The starting design was a 67-residue helical minibinder set against an AraC family transcriptional regulator from Thermus. This document describes computed structures and predicted binding effects, none of which were measured.

Target sequence: MVPQDPPTPVSHSLGQPKGPAIEESPETFFARFRAYTVEAHLFPEPWGSPVLEAMVQGQILYAFDRGAPPAPTGVVPMLLHGVVRQAKPLEGEAFLKREGASYRLGGRAIPLGEGFYLLQAPVPVVVYAEVPLPEEAEVLLWPPLMLFRE

Starting design: MRRRYSRKARRAQRLLQELYGVFEKLSRRGPSPEAMRELRELVPRAGNFDPNAERDLRAFVRRYLRR

Here is the predicted structure of the unmutated complex.
Amino acid sequence: MVPQDPPTPVSHSLGQPKGPAIEESPETFFARFRAYTVEAHLFPEPWGSPVLEAMVQGQILYAFDRGAPPAPTGVVPMLLHGVVRQAKPLEGEAFLKREGASYRLGGRAIPLGEGFYLLQAPVPVVVYAEVPLPEEAEVLLWPPLMLFRE
Amino acid sequence: MRRRYSRKARRAQRLLQELYGVFEKLSRRGPSPEAMRELRELVPRAGNFDPNAERDLRAFVRRYLRR
Repeated sequence: MVPQDPPTPVSHSLGQPKGPAIEESPETFFARFRAYTVEAHLFPEPWGSPVLEAMVQGQILYAFDRGAPPAPTGVVPMLLHGVVRQAKPLEGEAFLKREGASYRLGGRAIPLGEGFYLLQAPVPVVVYAEVPLPEEAEVLLWPPLMLFRE
Repeated sequence: MRRRYSRKARRAQRLLQELYGVFEKLSRRGPSPEAMRELRELVPRAGNFDPNAERDLRAFVRRYLRR
């Protein structure tokens, strides 16, 4: 029979338990959360910068592209992700607001496991939090908001 | 329930914040020698976490530094 597990327990870095997207390849992270993508219109970026402008469900967003260059333009499936800096219970309706170099978001927070949540703001965002989020949460993200795509 | 960033993850998040700051200015104003110098200083740090990011960033800087 074929052995299929060459790595030892000591070399868990490639198969480590999940943390923030930064600890996974962008391709692995996108595949993991593909179910939570949204349709987005990506606009051309003239310099090759990874900071892209996207239209998502009527919202203009700026996000750091974690995918391989060149970035696509036009309508693509896109996963939005951010790391929670601050969180509190949401008061009022779901919202999305640019705050400096980042975003403040409010919505229902559905646990996805391992510190990840689907935050159902006006656009859905997969967030990572070091502390549990309330069921309806307002979060401030560490910059940057990130995007993942094919 | 509590999860802790690894030291590597914290450093990588800080790097992304710095890169975003430089690239956001660049996207609005175009490349400048100052932005390219800032990016060049960040290149080695990108390699600590993602060799592909280091390669891509170095190529970007080389494209525009010779202006």

The binder's first helix lay across a largely nonpolar surface, with Leu16, Leu19, Tyr20 and Phe23 covering target residues Pro50, Val51, Phe64 and Pro144. On either side, binder Arg10 and Glu24 formed salt bridges with target Glu130 and Arg98. The N-terminal loop reached target Val83 and Tyr128, while the third helix met the target loops bearing Trp47 and Pro69.

## Variant 1: Phe23→Ile/Tyr64→Asn

This pair made a poorer predicted binder. In the first helix, Ile23 kept target Pro50 and Val51 but lost Ser49. In the third, Asn64 barely reached target Trp47, where tyrosine had packed and hydrogen-bonded to the backbone. The binder shifted, and losing either aromatic ring could be responsible.

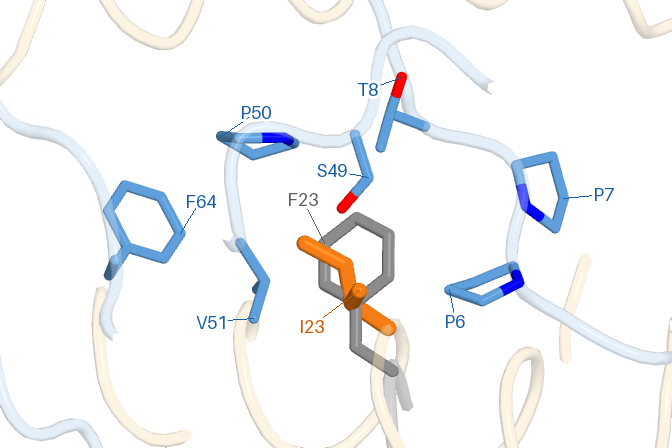
Phe23→Ile near target Ser49, Pro50 and Val51, with the old binder overlaid on the new pose (old side chain gray, new orange, target residues blue). These views use one predicted model apiece and draw its polar contacts as dashes; the discussion ignores those that don't recur across predictions.

## Variant 2: Ala9→Phe/Phe23→Thr

Predicted affinity fell steeply. Ala9 had rested against target Glu23, and Phe23 against target Ser49, Pro50 and Val51. The variant could not be placed reliably, so crowding at position 9 and lost nonpolar coverage at 23 are only possible explanations.

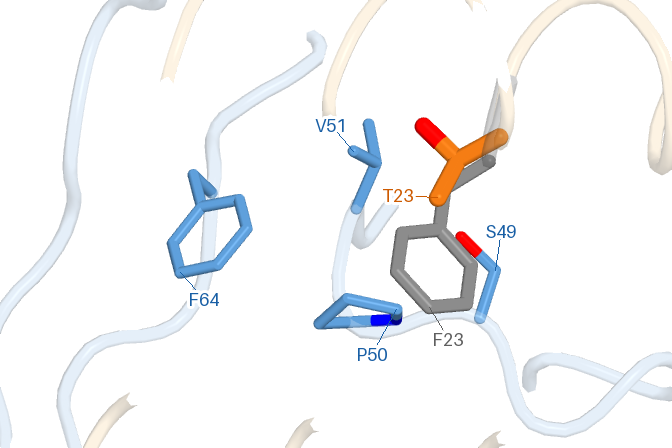
Phe23→Thr with target Ser49, Pro50, Val51 and Phe64.

## Variant 3: Leu26→Ile/Asp56→Ser

The variant ranked better, and both mutations were carried forward. Ile26 gave up leucine's contact with target Trp47, while Ser56 lay against target Pro50 instead of Pro69. The binder moved, letting its Asn52 hydrogen-bond to the backbone of target Arg66. A small, uncharged residue may suit these prolines better than aspartate, though neither mutation was tested alone.

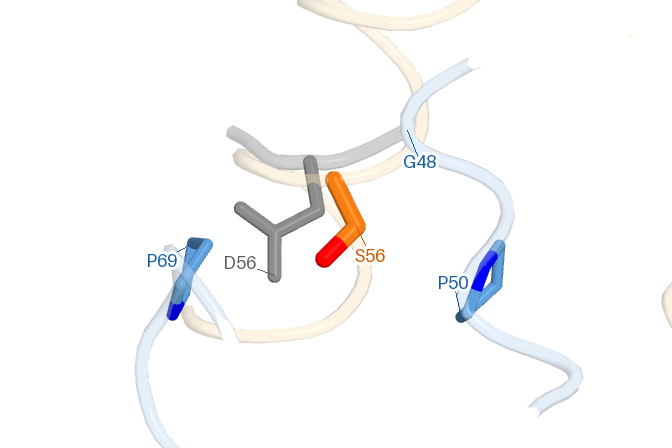
Asp56→Ser near target Gly48, Pro50 and Pro69, with the old binder overlaid on the new pose.

## Variant 4: Ser6→Leu

This mutation was predicted to be strongly deleterious. Ser6, in the N-terminal loop, had no persistent target contact in the best design so far. Leucine packed against target Tyr128 and Glu130, but the binder shifted, suggesting that the added bulk came at the expense of the overall fit.

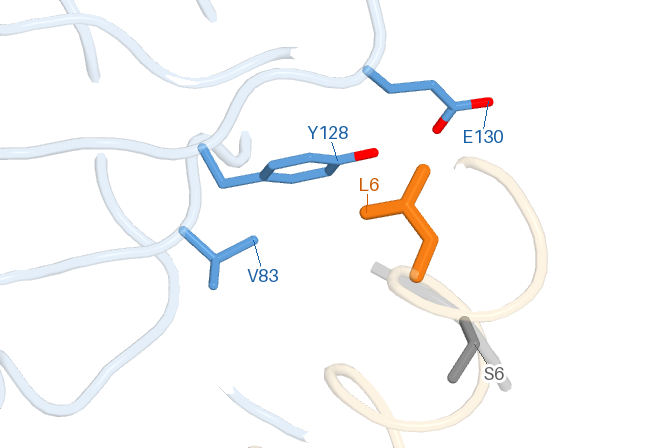
Ser6→Leu beside target Val83, Tyr128 and Glu130, with the old binder superimposed on the new pose.

## Variant 5: Met1→His/Arg63→Met

Predicted affinity was essentially unchanged, and the pair was not kept. His1 settled onto target Pro132, which methionine had only grazed. Met63 still packed on target Trp47 but lost arginine's hydrogen bond to the target Pro46 backbone. That bond may be dispensable, or the changes may have offset each other.

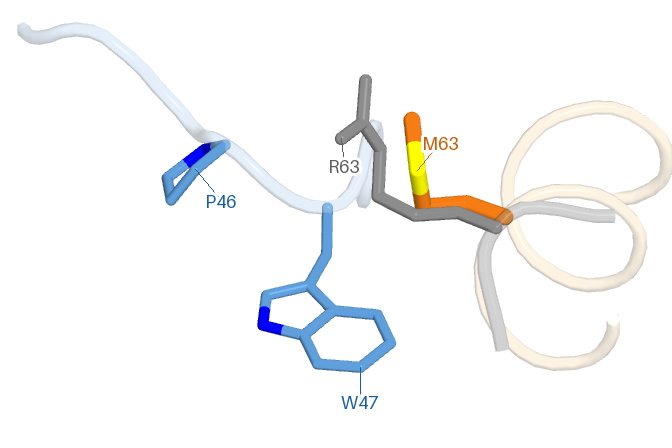
Arg63→Met beside target Pro46 and Trp47.

## Variant 6: Arg3→Met/Arg4→Asn/Ser6→Val

These loop mutations were predicted to diminish binding. The arginines' faint contacts around target Tyr128 disappeared, and positive charge was removed near target Glu130. Like leucine before it, Val6 packed on Tyr128 and Glu130 as the binder shifted, again hinting that nonpolar bulk fits poorly there.

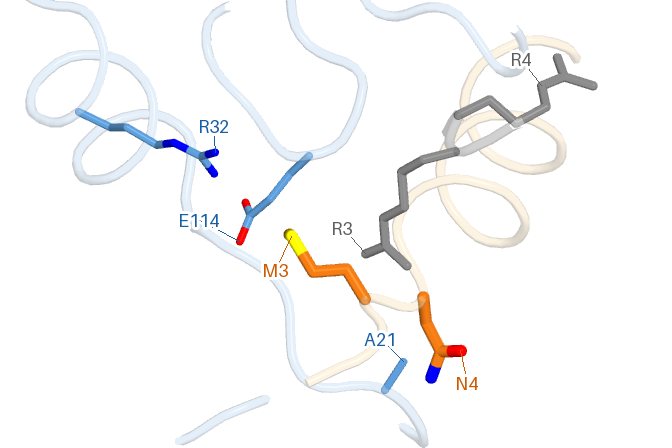
Arg4→Asn and Arg3→Met with target Ala21, Arg32 and Glu114, the old binder overlaid on the new pose.

## Variant 7: Lys8→His

The change was predicted to be neutral and was not retained. Neither side chain at this first-helix position made lasting contact with the target, which probably explains the indifference.

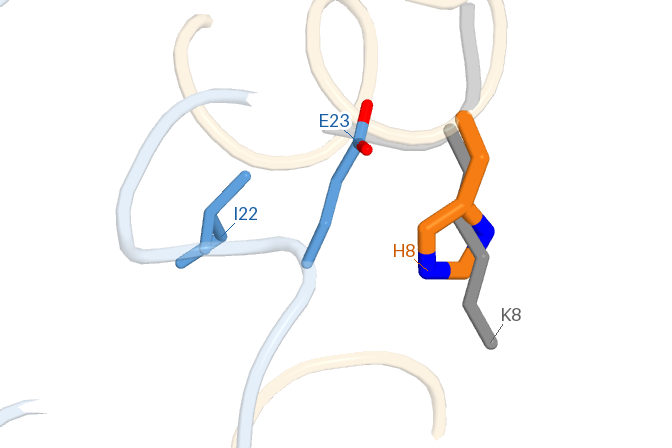
Lys8→His with target Ile22 and Glu23.

## Variant 8: Phe23→Glu

The result was a much poorer predicted binder. Glutamate hydrogen-bonded to target Ser49 and still touched Val51, but no longer covered Pro50. Binder Leu19 also lost target Phe64, and binder Glu24 lost its salt bridge to target Arg98. A polar bond apparently could not repay the cost of replacing a ring with a charge on this nonpolar patch.

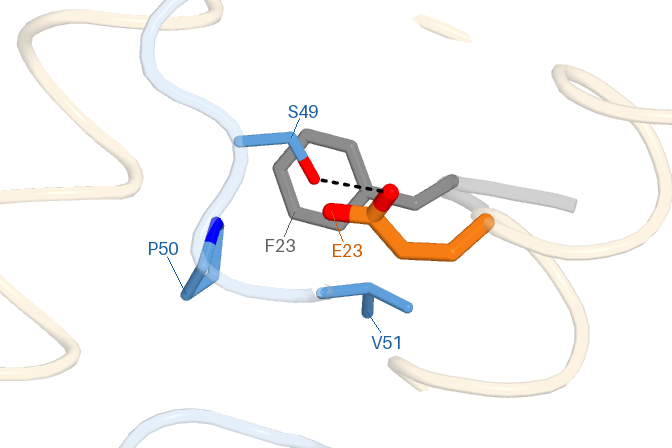
Phe23→Glu against target Ser49, Pro50 and Val51.

## Variant 9: Tyr5→Gly/Gln17→Leu

This variant ranked far worse. Tyr5 had packed on target Pro20 and Val83, whereas glycine only brushed target Glu23, and the binder moved. Leu17 kept glutamine's contact with target Pro143. Losing the loop's large side chain is the more evident cost, although the mutations were not separated.

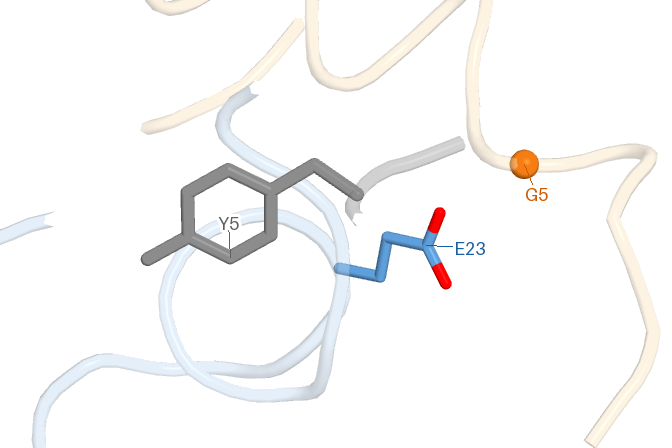
Tyr5→Gly near target Glu23, with the old binder overlaid on the new pose.

## Variant 10: Arg10→His/Arg55→Gln/Arg63→Tyr

Replacing these arginines sharply lowered predicted affinity. His10 lost the salt bridge to target Glu130, and Tyr63 lost hold of target Pro46 and Trp47. Gln55 preserved the packing on target Pro69. With the binder also repositioned, the damage cannot be assigned to one site.

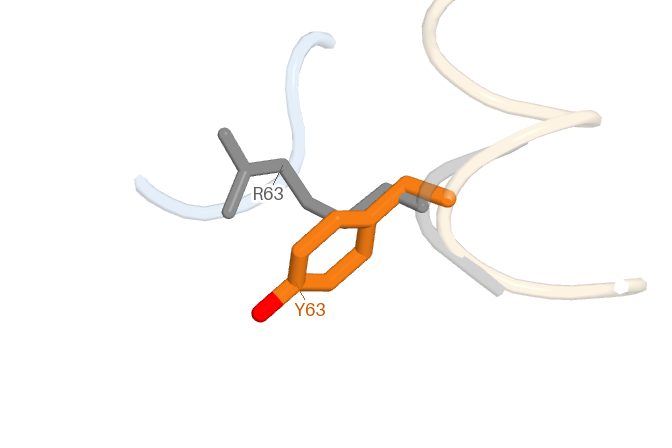
Arg63→Tyr, with the old binder overlaid on the new pose and no target residue close enough to draw.

## Variant 11: Leu57→Val

Valine was predicted to boost binding, giving a new best design so far. Leu57, in the third helix, had packed on target Pro50, which the shorter valine scarcely touched. Binder Phe49 meanwhile gained contact with target Ile22. Trimming the side chain may have eased the fit, but the contacts do not clearly explain the gain.

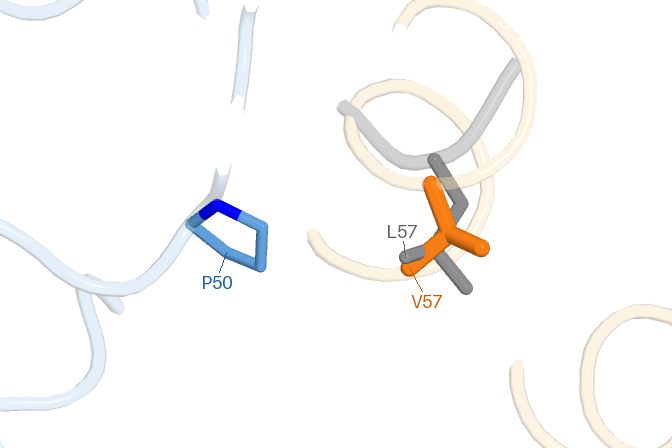
Leu57→Val beside target Pro50.

## Variant 12: Gln13→Met

The variant ranked about level and was set aside. Gln13, in the first helix, had packed on target Ile22 and Val83 and hydrogen-bonded to the target Pro143 backbone. Methionine kept only Val83 and added target Met146, perhaps an even trade.

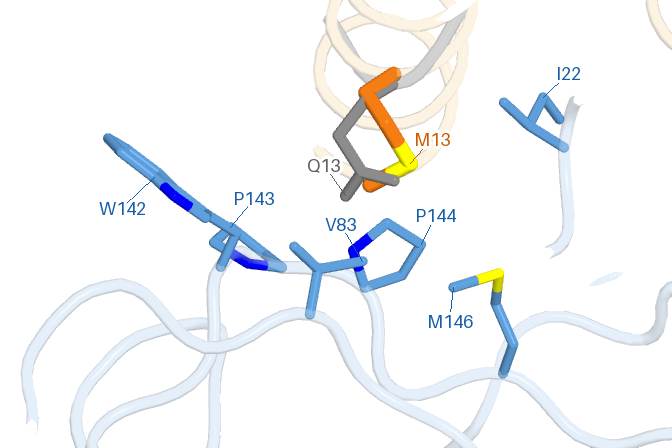
Gln13→Met among target Ile22, Val83, Pro143 and Met146.

## Variant 13: Ala12→Met

Predicted binding held steady, so alanine stayed. Both residues packed on target Ile22, but with methionine present, binder Phe49 lost its contact there. The longer chain may simply have taken over surface that was already covered.

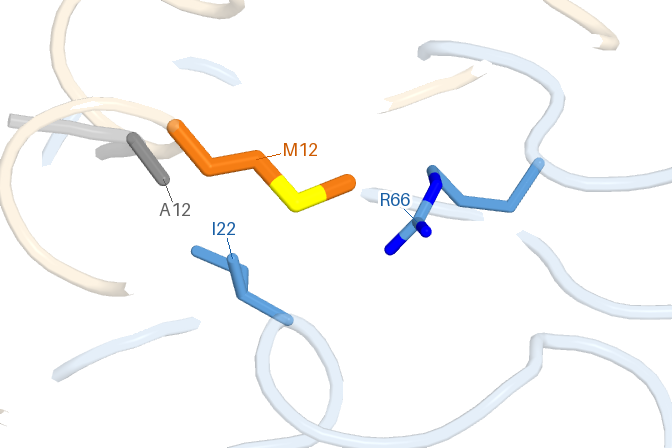
Ala12→Met near target Ile22 and Arg66.

## Variant 14: Asn52→Asp

Predicted affinity dropped heavily. Asn52, in the third helix, had hydrogen-bonded to the backbone of target Arg66 and Gly67 and packed along Gly67 to Pro69. Aspartate lost these contacts and lay against target Pro26 as the binder shifted. Although similar in shape, it lacks asparagine's hydrogen-bond donor, a likely reason it could not hold this loop.

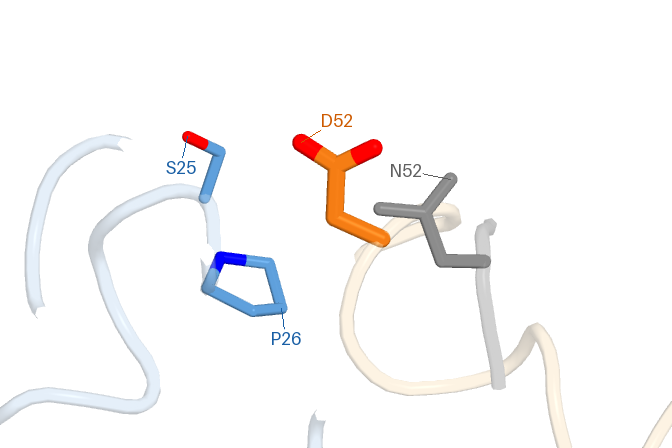
Asn52→Asp near target Ser25 and Pro26, with the old binder superimposed on the new pose.

## Variant 15: Arg3→His/Phe60→Trp

The combination ranked worse. His3 lost arginine's light contacts with target Glu114 and Tyr128, while Trp60 covered target Trp47, Gly48 and Ser49 just as phenylalanine had. The larger ring found no new partner, and either its bulk or the lost charge may have hurt.

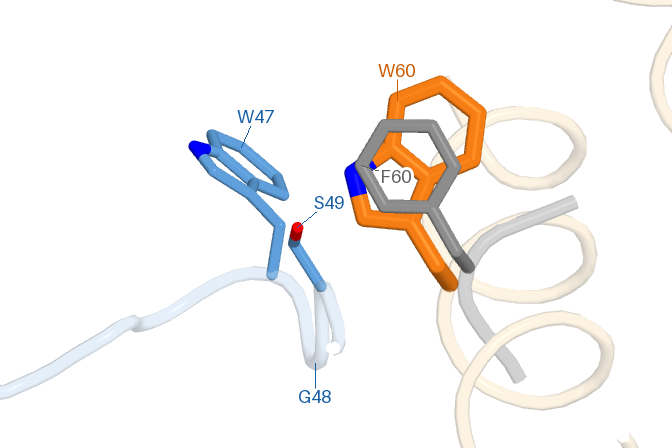
Phe60→Trp against target Trp47, Gly48 and Ser49.

## Variant 16: Gln13→Phe/Arg63→Lys

Together these were predicted to be neutral and were not adopted. Phe13 packed on target Val83, Trp142 and Pro144. It gave up glutamine's hydrogen bond to the target Pro143 backbone, but binder Gln17 formed one instead, possibly compensating. Lys63 reproduced arginine's contacts with target Pro46 and Trp47.

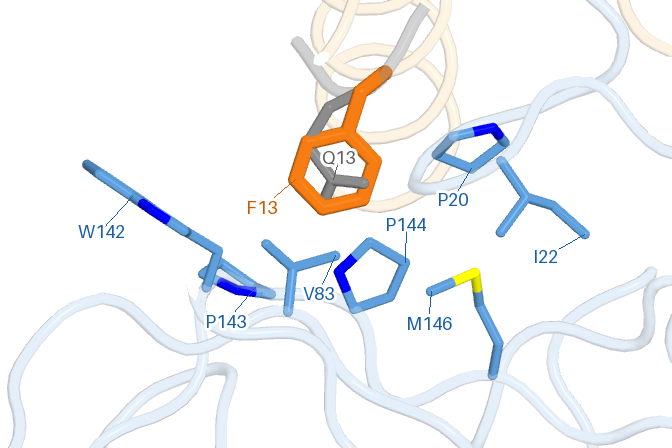
Gln13→Phe among target Val83, Trp142, Pro143 and Pro144.

## Variant 17: Arg2→Ala/Tyr5→Met/Ala53→Val

This was a better predicted binder, and all three mutations were kept. Met5 retained tyrosine's packing on target Pro20 and Tyr128, let go of Val83, and hydrogen-bonded through its backbone to target Glu130. Position 2 remained marginal, and Val53 offered target Phe64 a larger nonpolar group than alanine had. Binder Asn52 also gained a hydrogen bond to target Glu27. Any of these could have contributed.

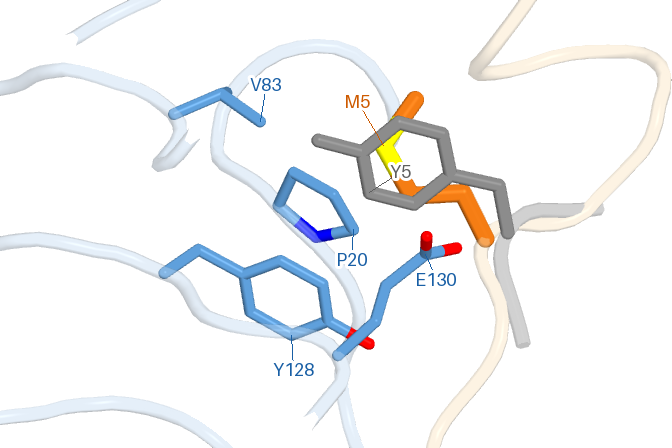
Tyr5→Met with target Pro20, Val83, Tyr128 and Glu130.

## Variant 18: Gln13→Leu/Ala59→Arg

Predicted affinity rose, and the pair was carried forward. Leu13 packed on target Ile22 and Trp142, while binder Gln17 took over the hydrogen bond to the target Pro143 backbone. In the third helix, Arg59 reached target Pro70, where alanine had made no lasting contact. Earlier nonpolar replacements at 13 had brought no gain, so the benefit may reflect leucine's particular shape, arginine's reach, or both.

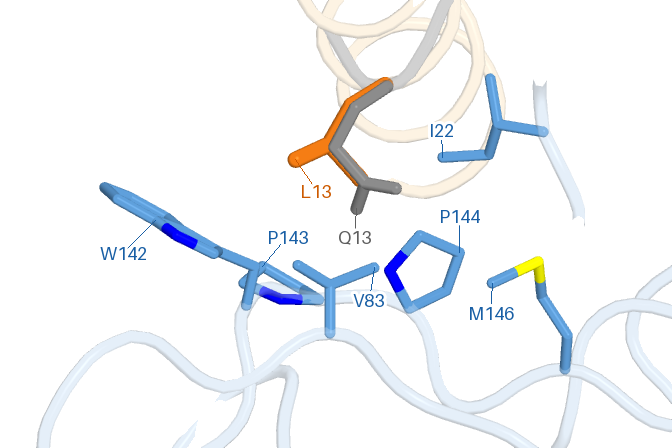
Gln13→Leu among target Ile22, Trp142 and Pro143.

## Variant 19: Leu19→Phe/Phe23→Tyr

These mutations were predicted to diminish binding greatly. Phe19 still packed on target Phe64, and Tyr23 on target Ser49, Pro50 and Val51, so the contacts do not explain the loss. Crowding or a poorly accommodated hydroxyl is plausible.

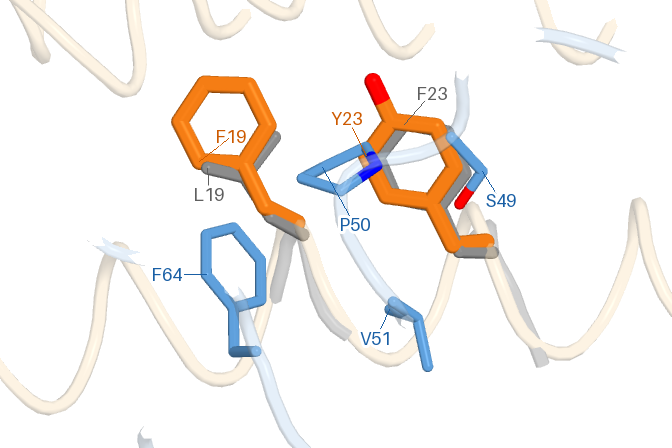
Phe23→Tyr and Leu19→Phe against target Ser49, Pro50, Val51 and Phe64.

## The final design

The best design overall was variant 18, which carried Arg2→Ala/Tyr5→Met/Gln13→Leu/Leu26→Ile/Ala53→Val/Asp56→Ser/Leu57→Val/Ala59→Arg. It ranked far better than the start, and its interface was predicted with confidence.

Final design: MARRMSRKARRALRLLQELYGVFEKISRRGPSPEAMRELRELVPRAGNFDPNVERSVRRFVRRYLRR

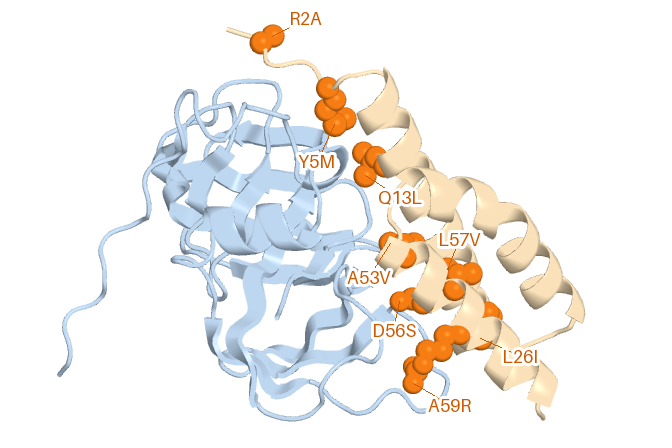
The final complex, with the target pale blue, the binder pale orange and side chains that differ from the start as orange spheres.

## What this target wants

The predictions favored a nonpolar first-helix face, with binder Leu13, Leu16, Leu19, Tyr20 and Phe23 spanning target Ile22, Pro50, Val51, Phe64, Trp142 and Pro144. Every variant that replaced Phe23 ranked worse, though only glutamate was tested alone. Binder Arg10 and Glu24 flanked this face with salt bridges to target Glu130 and Arg98.

In the third helix, the predictions favored asparagine at 52 for bonding to the target backbone around Arg66, and compact, uncharged residues at 53, 56 and 57 near target Phe64 and Pro50. The best design also reached target Pro70 with Arg59 and covered target Trp47 with Phe60, Tyr64 and a long, flexible side chain at 63. Its N-terminal loop placed a sizeable nonpolar residue at 5 against target Pro20 and Tyr128, followed by a small serine at 6.

The clearest things to avoid, by these predictions, were negative charge at 23 or 52 and nonpolar bulk at 6. Enlarging residues that already packed well, at 12, 19 or 60, never came with a predicted gain.